User: The target is thiosulfate sulfurtransferase GlpE from Planctomycetia.

Target sequence: MKTLTADQLKTRQNQGERLTLINTLNEENFEKTKIPGSLNIPLEAADFEKRVEQAIGGKNQPVVVYCASSQCPSSDKAAKKLDEAGFTAVYDFEGGAEQWQEEGGHLATA

Starting nanobody, numbered sequentially: DVQLQASGGGSVQAGGSLRLSCVASQNDVFDVLAGWYRQVPGSQRERVALILFDSPFYAGSVEGRFTISRDNAKNSIYLQMNNLKPEDSAVYYCRALAGAIYWGQGTQVTVSS

The two are predicted to dock like this:
Amino acid sequence: MKTLTADQLKTRQNQGERLTLINTLNEENFEKTKIPGSLNIPLEAADFEKRVEQAIGGKNQPVVVYCASSQCPSSDKAAKKLDEAGFTAVYDFEGGAEQWQEEGGHLATA
Amino acid sequence: DVQLQASGGGSVQAGGSLRLSCVASQNDVFDVLAGWYRQVPGSQRERVALILFDSPFYAGSVEGRFTISRDNAKNSIYLQMNNLKPEDSAVYYCRALAGAIYWGQGTQVTVSS
């Protein structure tokens, strides 16, 4: 798996990549940290890996995981879990919702 | 619309204590990421303390002297500042991430030697 900054994520999106963004927090915290267009699949879900695979259309599809900030370990753990489960294009947006907002991005309202 | 109101600043002698408060206009504003920053004229704001969910983190220059806390019943976060030094003099701002980043108005802390 690899890491992304907000600039790298925006650059890939601007180049037309269809990157599925997955917020790994519980539903309540997702609503406060949602990058527009992202999905919520909590890391603690028993079927986390299966839900991610279904959401992106297969383990070879690119996927970006993120959480609230660079201090939040949820997305790093999620990325490692997906990598170990055979996902081949896993990215961790380490800066999360905080970096997205700080660099001019908007968070979604519910 | 979320509004944050910081207060509790003032003048104090070195070695003294102050407690800052930040009140949010809505519930659940401080649940994800909340904290305190400070700024001296001519410098960028620097992170002083934050709470990520329930875990506190501190800048090295204030660790052991400052304590951040949260009281959800009062929609508030606090910064207890002990053993204050002249270099702690700054405008202090509270900040929260809750669907957007919100900043409070500053509260001045002045520590005289």
């Amino acid at each position: 798996m690899k890491t992304l900054t907000a600039d790298q994520l925006k650059t890939r999106q601007n180049q037309g990549e269809r990157l599925t963004l997955i917020n790994t927090l519980n539903e309540e915290n997702f609503e406060k940290t949602k990058i527009p267009g992202s999905l919520n699949i909590p890391l603690e879900a028993a079927d986390f890996e299966k839900r991610v695979e279904q959401a992106i259309g297969g383990k070879n599809q690119p996927v970006v995981v993120y959480c609230a900030s660079s201090q939040c370990p949820s997305s790093d753990k999620a990325a490692k879990k997906l990598d170990e489960a055979g996902f081949t294009a896993v990215y961790d947006f380490e800066g999360g919702a905080e970096q997205w907002q700080e660099e001019g991005g908007h968070l979604a309202t519910a | 619309d979320v509004q944050l109101q910081a207060s509790g600043g003032g003048s104090v002698q070195a070695g003294g204590s102050l407690r800052l408060s930040c009140v949010a206009s809505q519930n659940d504003v401080f649940d994800v990421l909340a904290g305190w920053y400070r700024q001296v004229p001519g410098s960028q704001r620097e992170r002083v303390a934050l709470i990520l969910f329930d875990s506190p983190f501190y800048a090295g220059s204030v660790e052991g002297r400052f304590t951040i806390s949260r009281d959800n019943a009062k929609n508030s976060i606090y910064l207890q500042m002990n053993n204050l030094k002249p270099e702690d003099s700054a405008v202090y701002y509270c900040r929260a991430l809750a669907g957007a980043i919100y900043w409070g108005q500053g509260t001045q802390v002045t520590v005289s030697s």

Model: Every structure and outcome here comes from computational prediction, with no binding measured.

User: Does changing the binder's leucine 52 to tyrosine, in CDR2, improve affinity?

Model: No, predicted affinity drops sharply. Leu52 rests against the target's Gln71 and Cys72, whereas with tyrosine the binder has no reliable placement. The larger ring may not fit there.

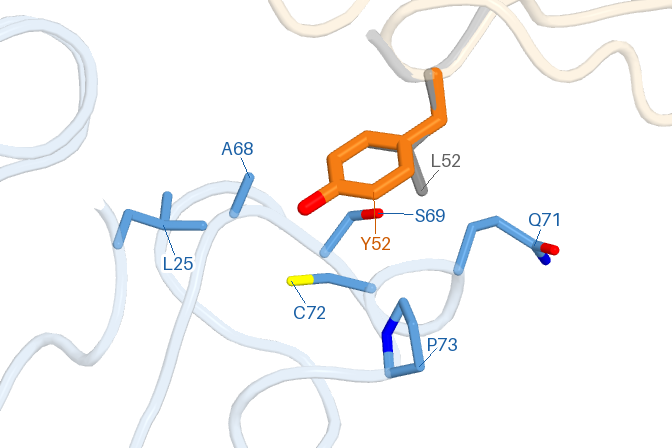
Leucine 52 to tyrosine near the target's Gln71 and Cys72, with the old side chain gray, the new one orange and target residues blue. Dashes in these pictures mark polar contacts in a single prediction; the description keeps to bonds found in a majority of the models.

User: Is a candidate with phenylalanine 53 to valine in CDR2 and arginine 95 to tyrosine in CDR3 better, worse or the same as the working design?

Model: Worse, by prediction. Phe53 lies against the target's Leu25 and Asn29, and Arg95 forms salt bridges with its Glu98 and Glu102. The candidate's position is uncertain, and either the lost ring or the lost charge could be responsible.

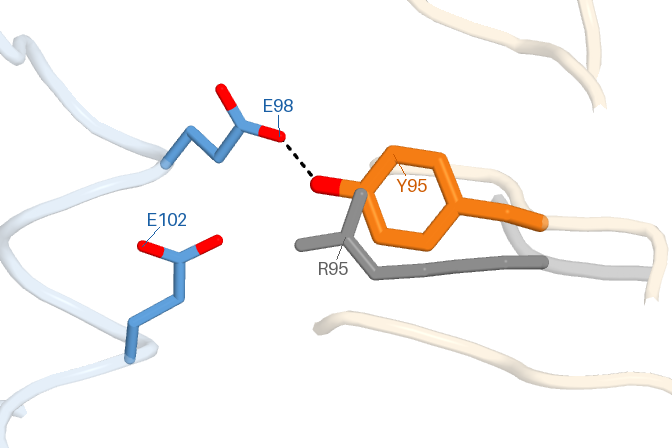
Arginine 95 to tyrosine beside the target's Glu98 and Glu102.

User: True or false: arginine 95 to isoleucine alone changes binding very little.

Model: False; modelled binding deteriorates greatly. No dependable complex emerges. Isoleucine cannot pair with the target's two glutamates, which suggests that those salt bridges anchor the binder.

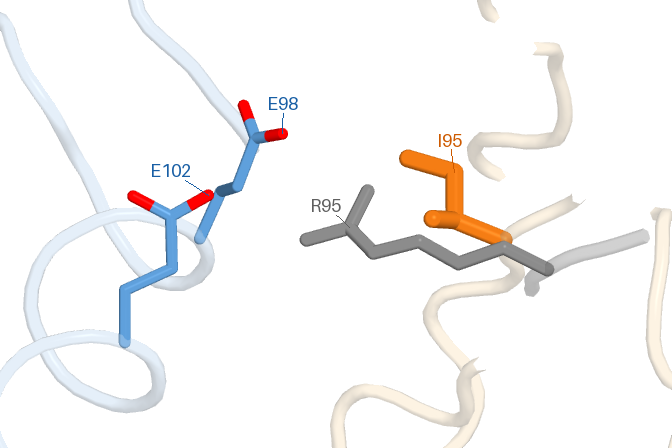
Arginine 95 to isoleucine beside the target's Glu98 and Glu102.

User: True or false: with glycine 99 to arginine, in CDR3, the binder no longer binds as well.

Model: False; it is predicted to bind better, and this becomes the working design. The backbone hydrogen bond to the target's Lys32 remains, while the new side chain lies along Lys32, Thr109 and Ala110. The gain probably comes from covering surface that glycine cannot reach.

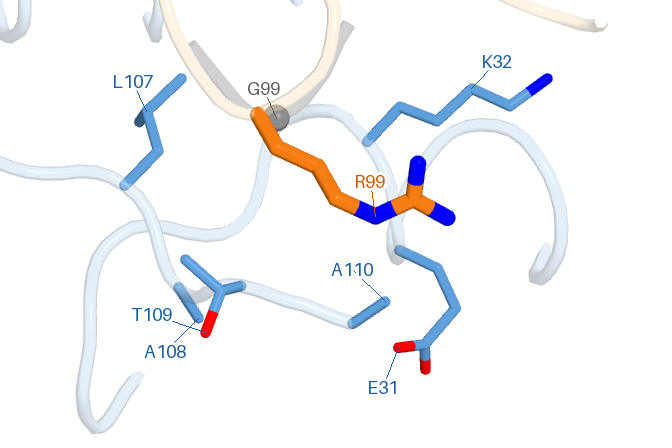
Glycine 99 to arginine among the target's Lys32, Thr109 and Ala110.

User: Does aspartate 28 to glycine, in CDR1, make the binder stick better?

Model: No, it makes computed binding much worse. Both residues only graze the target's Lys32, so the contacts don't explain the drop.

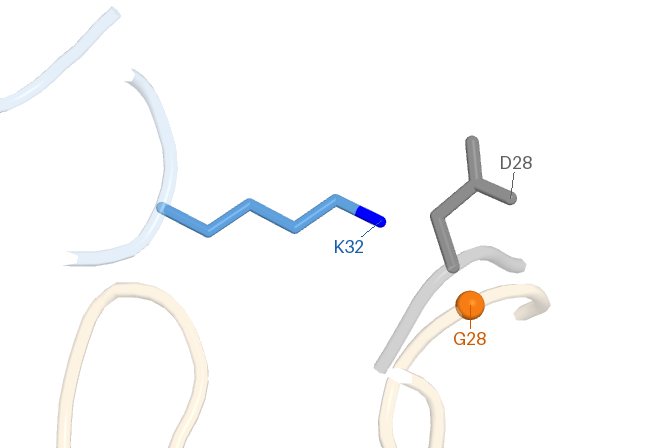
Aspartate 28 to glycine near the target's Lys32.

User: Would leucine 52 to alanine, with alanine 100 to glycine in CDR3, bind weaker or stronger?

Model: Weaker, the prediction says. Ala52 gives up leucine's packing and just brushes the target's Gln71, although the binder's Phe53 now reaches the target's Ala68 and Cys72. Position 100 skims the target's Gln101 and Leu107 either way. Neither replacement can be singled out.

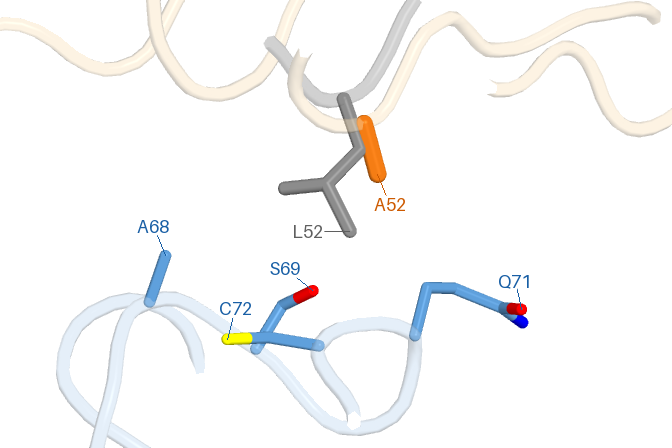
Leucine 52 to alanine near the target's Ala68, Gln71 and Cys72.

User: Does arginine 95 to glutamine improve affinity?

Model: No, expected affinity falls steeply, and the binder has no trustworthy pose. Glutamine can form hydrogen bonds but is shorter and neutral. Together with isoleucine, it suggests that the target's Glu98 and Glu102 need a positive partner with long reach.

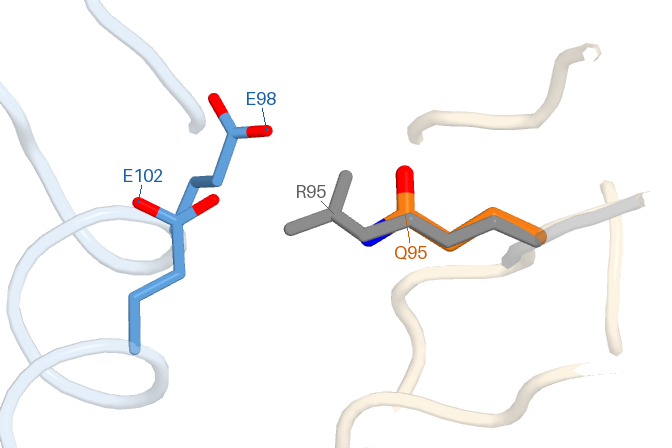
Arginine 95 to glutamine, overlaid on the earlier design's pose, beside the target's Glu98 and Glu102.

User: Is leucine 52 to alanine with alanine 98 to phenylalanine, in CDR3, better, worse or the same?

Model: Better, as modelled, and both enter the working design. Phe98 presses against the target's Lys32, which alanine hardly reaches; an aromatic ring suits lysine's long hydrocarbon stem. Ala52 again loses packing while Phe53 gains the target's Ala68 and Cys72, and the binder's Asp28 now sits near the target's like-charged Glu28. Since Ala52 also appears in a weaker candidate, Phe98 is the likelier contributor, but it isn't tested alone.

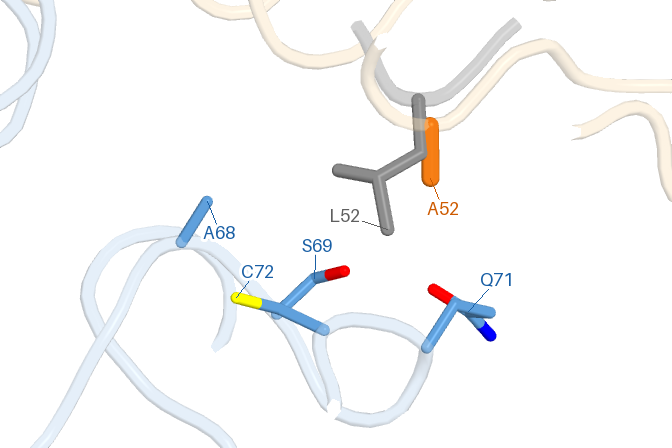
Leucine 52 to alanine beside the target's Ala68, Gln71 and Cys72.

User: True or false: aspartate 28 to glycine with alanine 100 to glycine changes binding very little.

Model: False; predicted binding improves, and the working design takes both. Gly28 removes the negative charge near the target's Glu28, while Gly100 keeps the same faint contacts. The binder's Leu97 gains contact with the target's Ala68, though Arg99 loses a hydrogen bond to the target's Glu31 backbone.

Both replacements appear in earlier, weaker candidates, so context seems to matter. Perhaps removing Asp28 helps only once it lies near Glu28, but the pair's effects can't be separated.

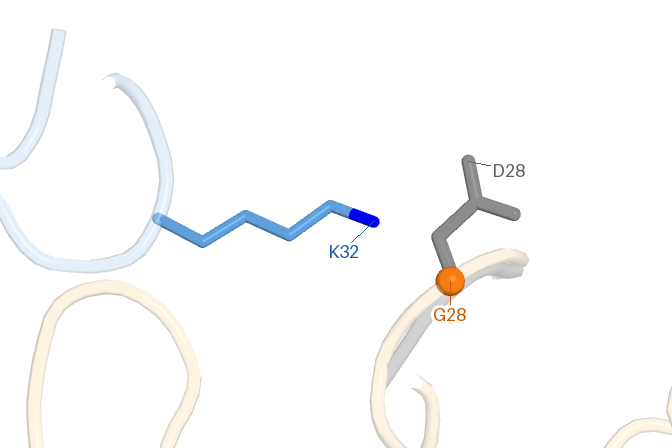
Aspartate 28 to glycine near the target's Lys32.

User: True or false: with aspartate 31 to glycine in CDR1 and glycine 100 to tryptophan, the binder no longer binds as well.

Model: True, it is expected to bind far less well, with no clear docking position. Asp31 forms a salt bridge with the target's Lys32, despite lying near its Glu28. Losing that bridge could hurt, as could forcing tryptophan in beside the target's Gln101 and Leu107.

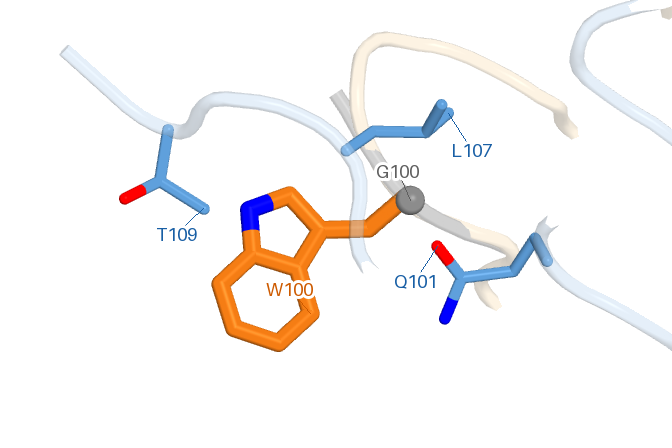
Glycine 100 to tryptophan, overlaid on the earlier design's pose, near the target's Gln101, Leu107 and Thr109.

User: Does phenylalanine 57 to glycine in CDR2, with phenylalanine 98 to leucine, make the binder stick better?

Model: No, it makes modelled binding much worse. Phe57 leans on the target's Gln71 and Phe98 on its Lys32. Without those rings the complex is unresolved, so flat aromatic surface may matter at either site or both.

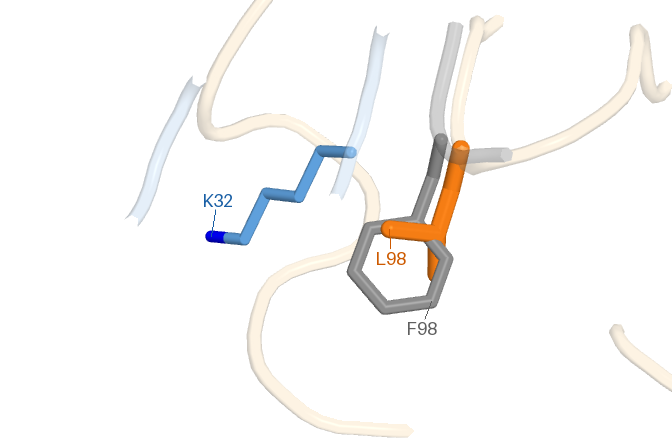
Phenylalanine 98 to leucine beside the target's Lys32.

User: Would glycine 28 to tyrosine with phenylalanine 98 to glutamate bind weaker or stronger?

Model: Much weaker, by prediction, and no convincing pose appears. Glutamate could in principle pair with the target's Lys32, but it sacrifices the ring's packing. Tyrosine also adds bulk where glycine only grazes that lysine, so the cause is ambiguous.

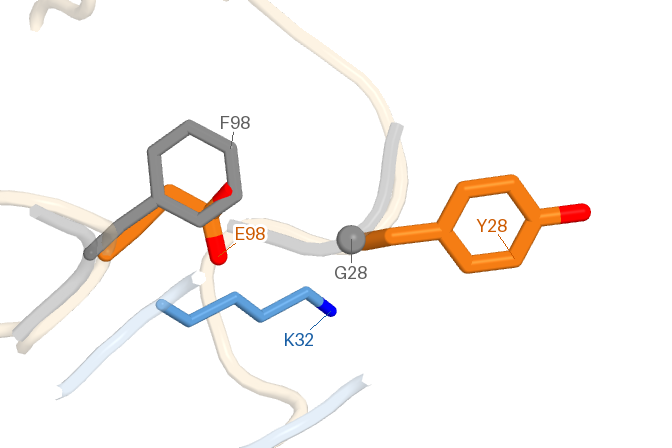
Phenylalanine 98 to glutamate and glycine 28 to tyrosine near the target's Lys32.

User: Does phenylalanine 57 to lysine with arginine 99 to glycine improve affinity?

Model: No, computed affinity drops a long way. Lys57 scarcely meets the target's Gln71. Gly99 keeps the backbone hydrogen bond to the target's Lys32 but loses the packing against Lys32 and Thr109. That fits arginine's earlier benefit, though losing Phe57 may contribute too.

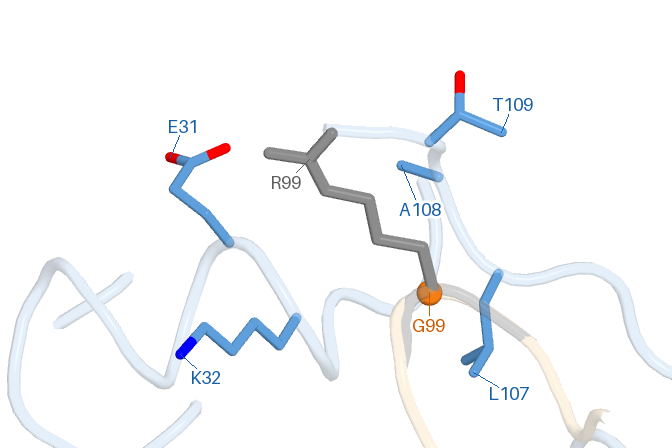
Arginine 99 to glycine near the target's Lys32 and Thr109.

User: Is leucine 50 to arginine in CDR2, with phenylalanine 98 to tryptophan, better, worse or the same?

Model: Far worse, according to the prediction. Arg50 trades packing on the target's Gln71 for a hydrogen bond to it and a salt bridge with its Glu98. Trp98 still covers the target's Lys32, and Arg99 regains its bond to the target's Glu31 backbone. These contacts don't account for the loss. One possibility is crowding of positive charge, since the binder's Arg47 and Arg95 already engage that same Glu98.

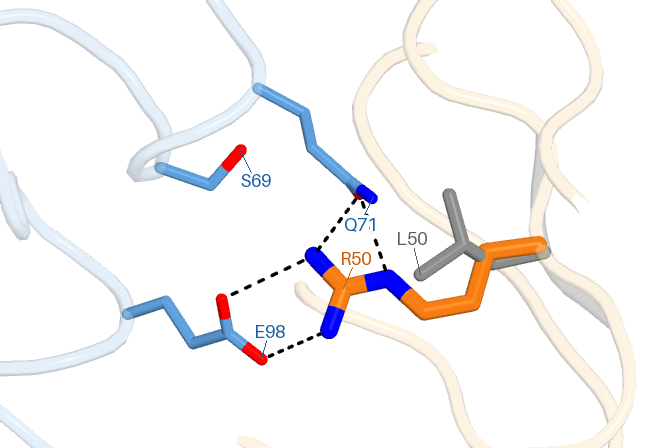
Leucine 50 to arginine beside the target's Gln71 and Glu98.

User: True or false: phenylalanine 57 to tyrosine with isoleucine 101 to proline, in CDR3, changes binding very little.

Model: False; predicted binding deteriorates sharply. Tyr57 still rests on the target's Gln71, but the binder's Leu50 no longer does. Pro101 keeps isoleucine's contact with the target's Gln101 and loses Glu102. The binder's Arg47 gains a salt bridge to that glutamate, and Arg95 adds packing on it and a hydrogen bond to Gln101. Lost packing or a proline-constrained loop may outweigh those gains.

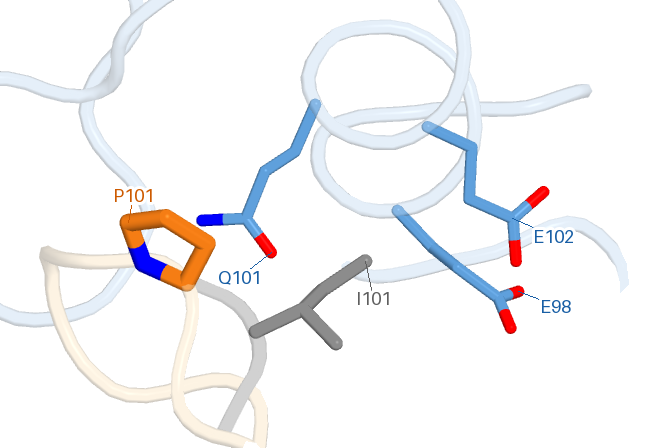
Isoleucine 101 to proline beside the target's Gln101 and Glu102.

User: True or false: with glycine 28 to glutamate and leucine 97 to tryptophan, in CDR3, the binder no longer binds as well.

Model: True, it is predicted to bind far less well, and its placement is unreliable. Leu97 fits against the target's Ala68 and Glu98, where tryptophan may be too large. Glutamate could also restore repulsion from the target's Glu28.

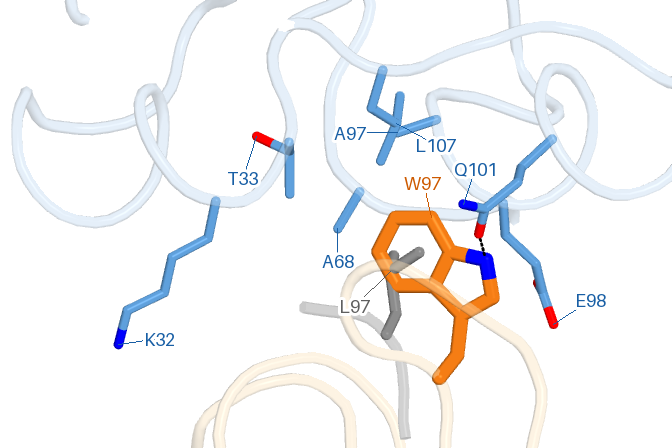
Leucine 97 to tryptophan among the target's Ala68, Ala97 and Glu98.

User: Which design is best overall?

Model: The working design carrying Gly28, Ala52, Phe98, Arg99 and Gly100. It is predicted to bind far better than the starting nanobody, with a confidently modelled interface.

Its sequence is: DVQLQASGGGSVQAGGSLRLSCVASQNGVFDVLAGWYRQVPGSQRERVALIAFDSPFYAGSVEGRFTISRDNAKNSIYLQMNNLKPEDSAVYYCRALFRGIYWGQGTQVTVSS

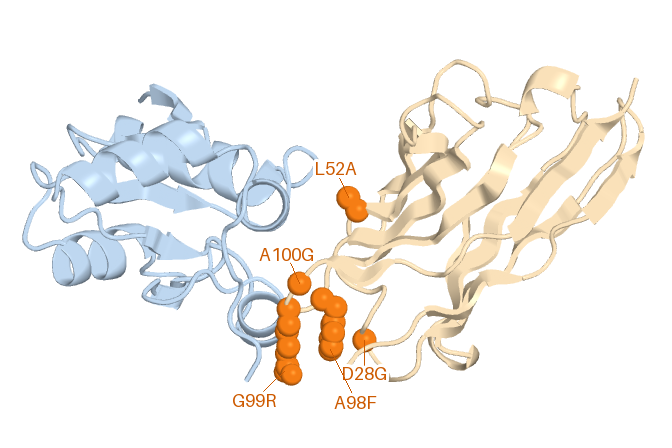
The whole final complex, with the target pale blue, the binder pale orange and side chains that differ from the start as orange spheres.

User: What does this target want from a binder?

Model: The predictions favor positive charge facing the target's Glu98 and Glu102, supplied by Arg95 with support from framework Arg47. They also favor surrounding the target's Lys32 with Asp31's salt bridge, packing from Val32 and Phe98, and Arg99, which bonds through its backbone and stretches to the target's Thr109. Single replacements support Arg95 and Arg99 most directly.

Hydrophobic side chains complete the modelled interface. Phe53 covers the target's Leu25, Asn29, Ala68 and Cys72, while Leu50 and Phe57 meet its Gln71. Leu33 and Leu97 lie against its Glu98, and Ile101 against its Gln101 and Glu102.

The predictions disfavor a neutral residue at binder position 95 and tyrosine at 52. Less certainly, because the evidence comes from paired replacements, they discourage bulk at 28, 97 and 100, arginine at 50, proline at 101, and giving up Asp31, Phe57 or Phe98. Glycines at 28 and 100 are favored only together, in the design carrying Ala52 and Phe98, and extra polar contacts do not guarantee better predicted binding.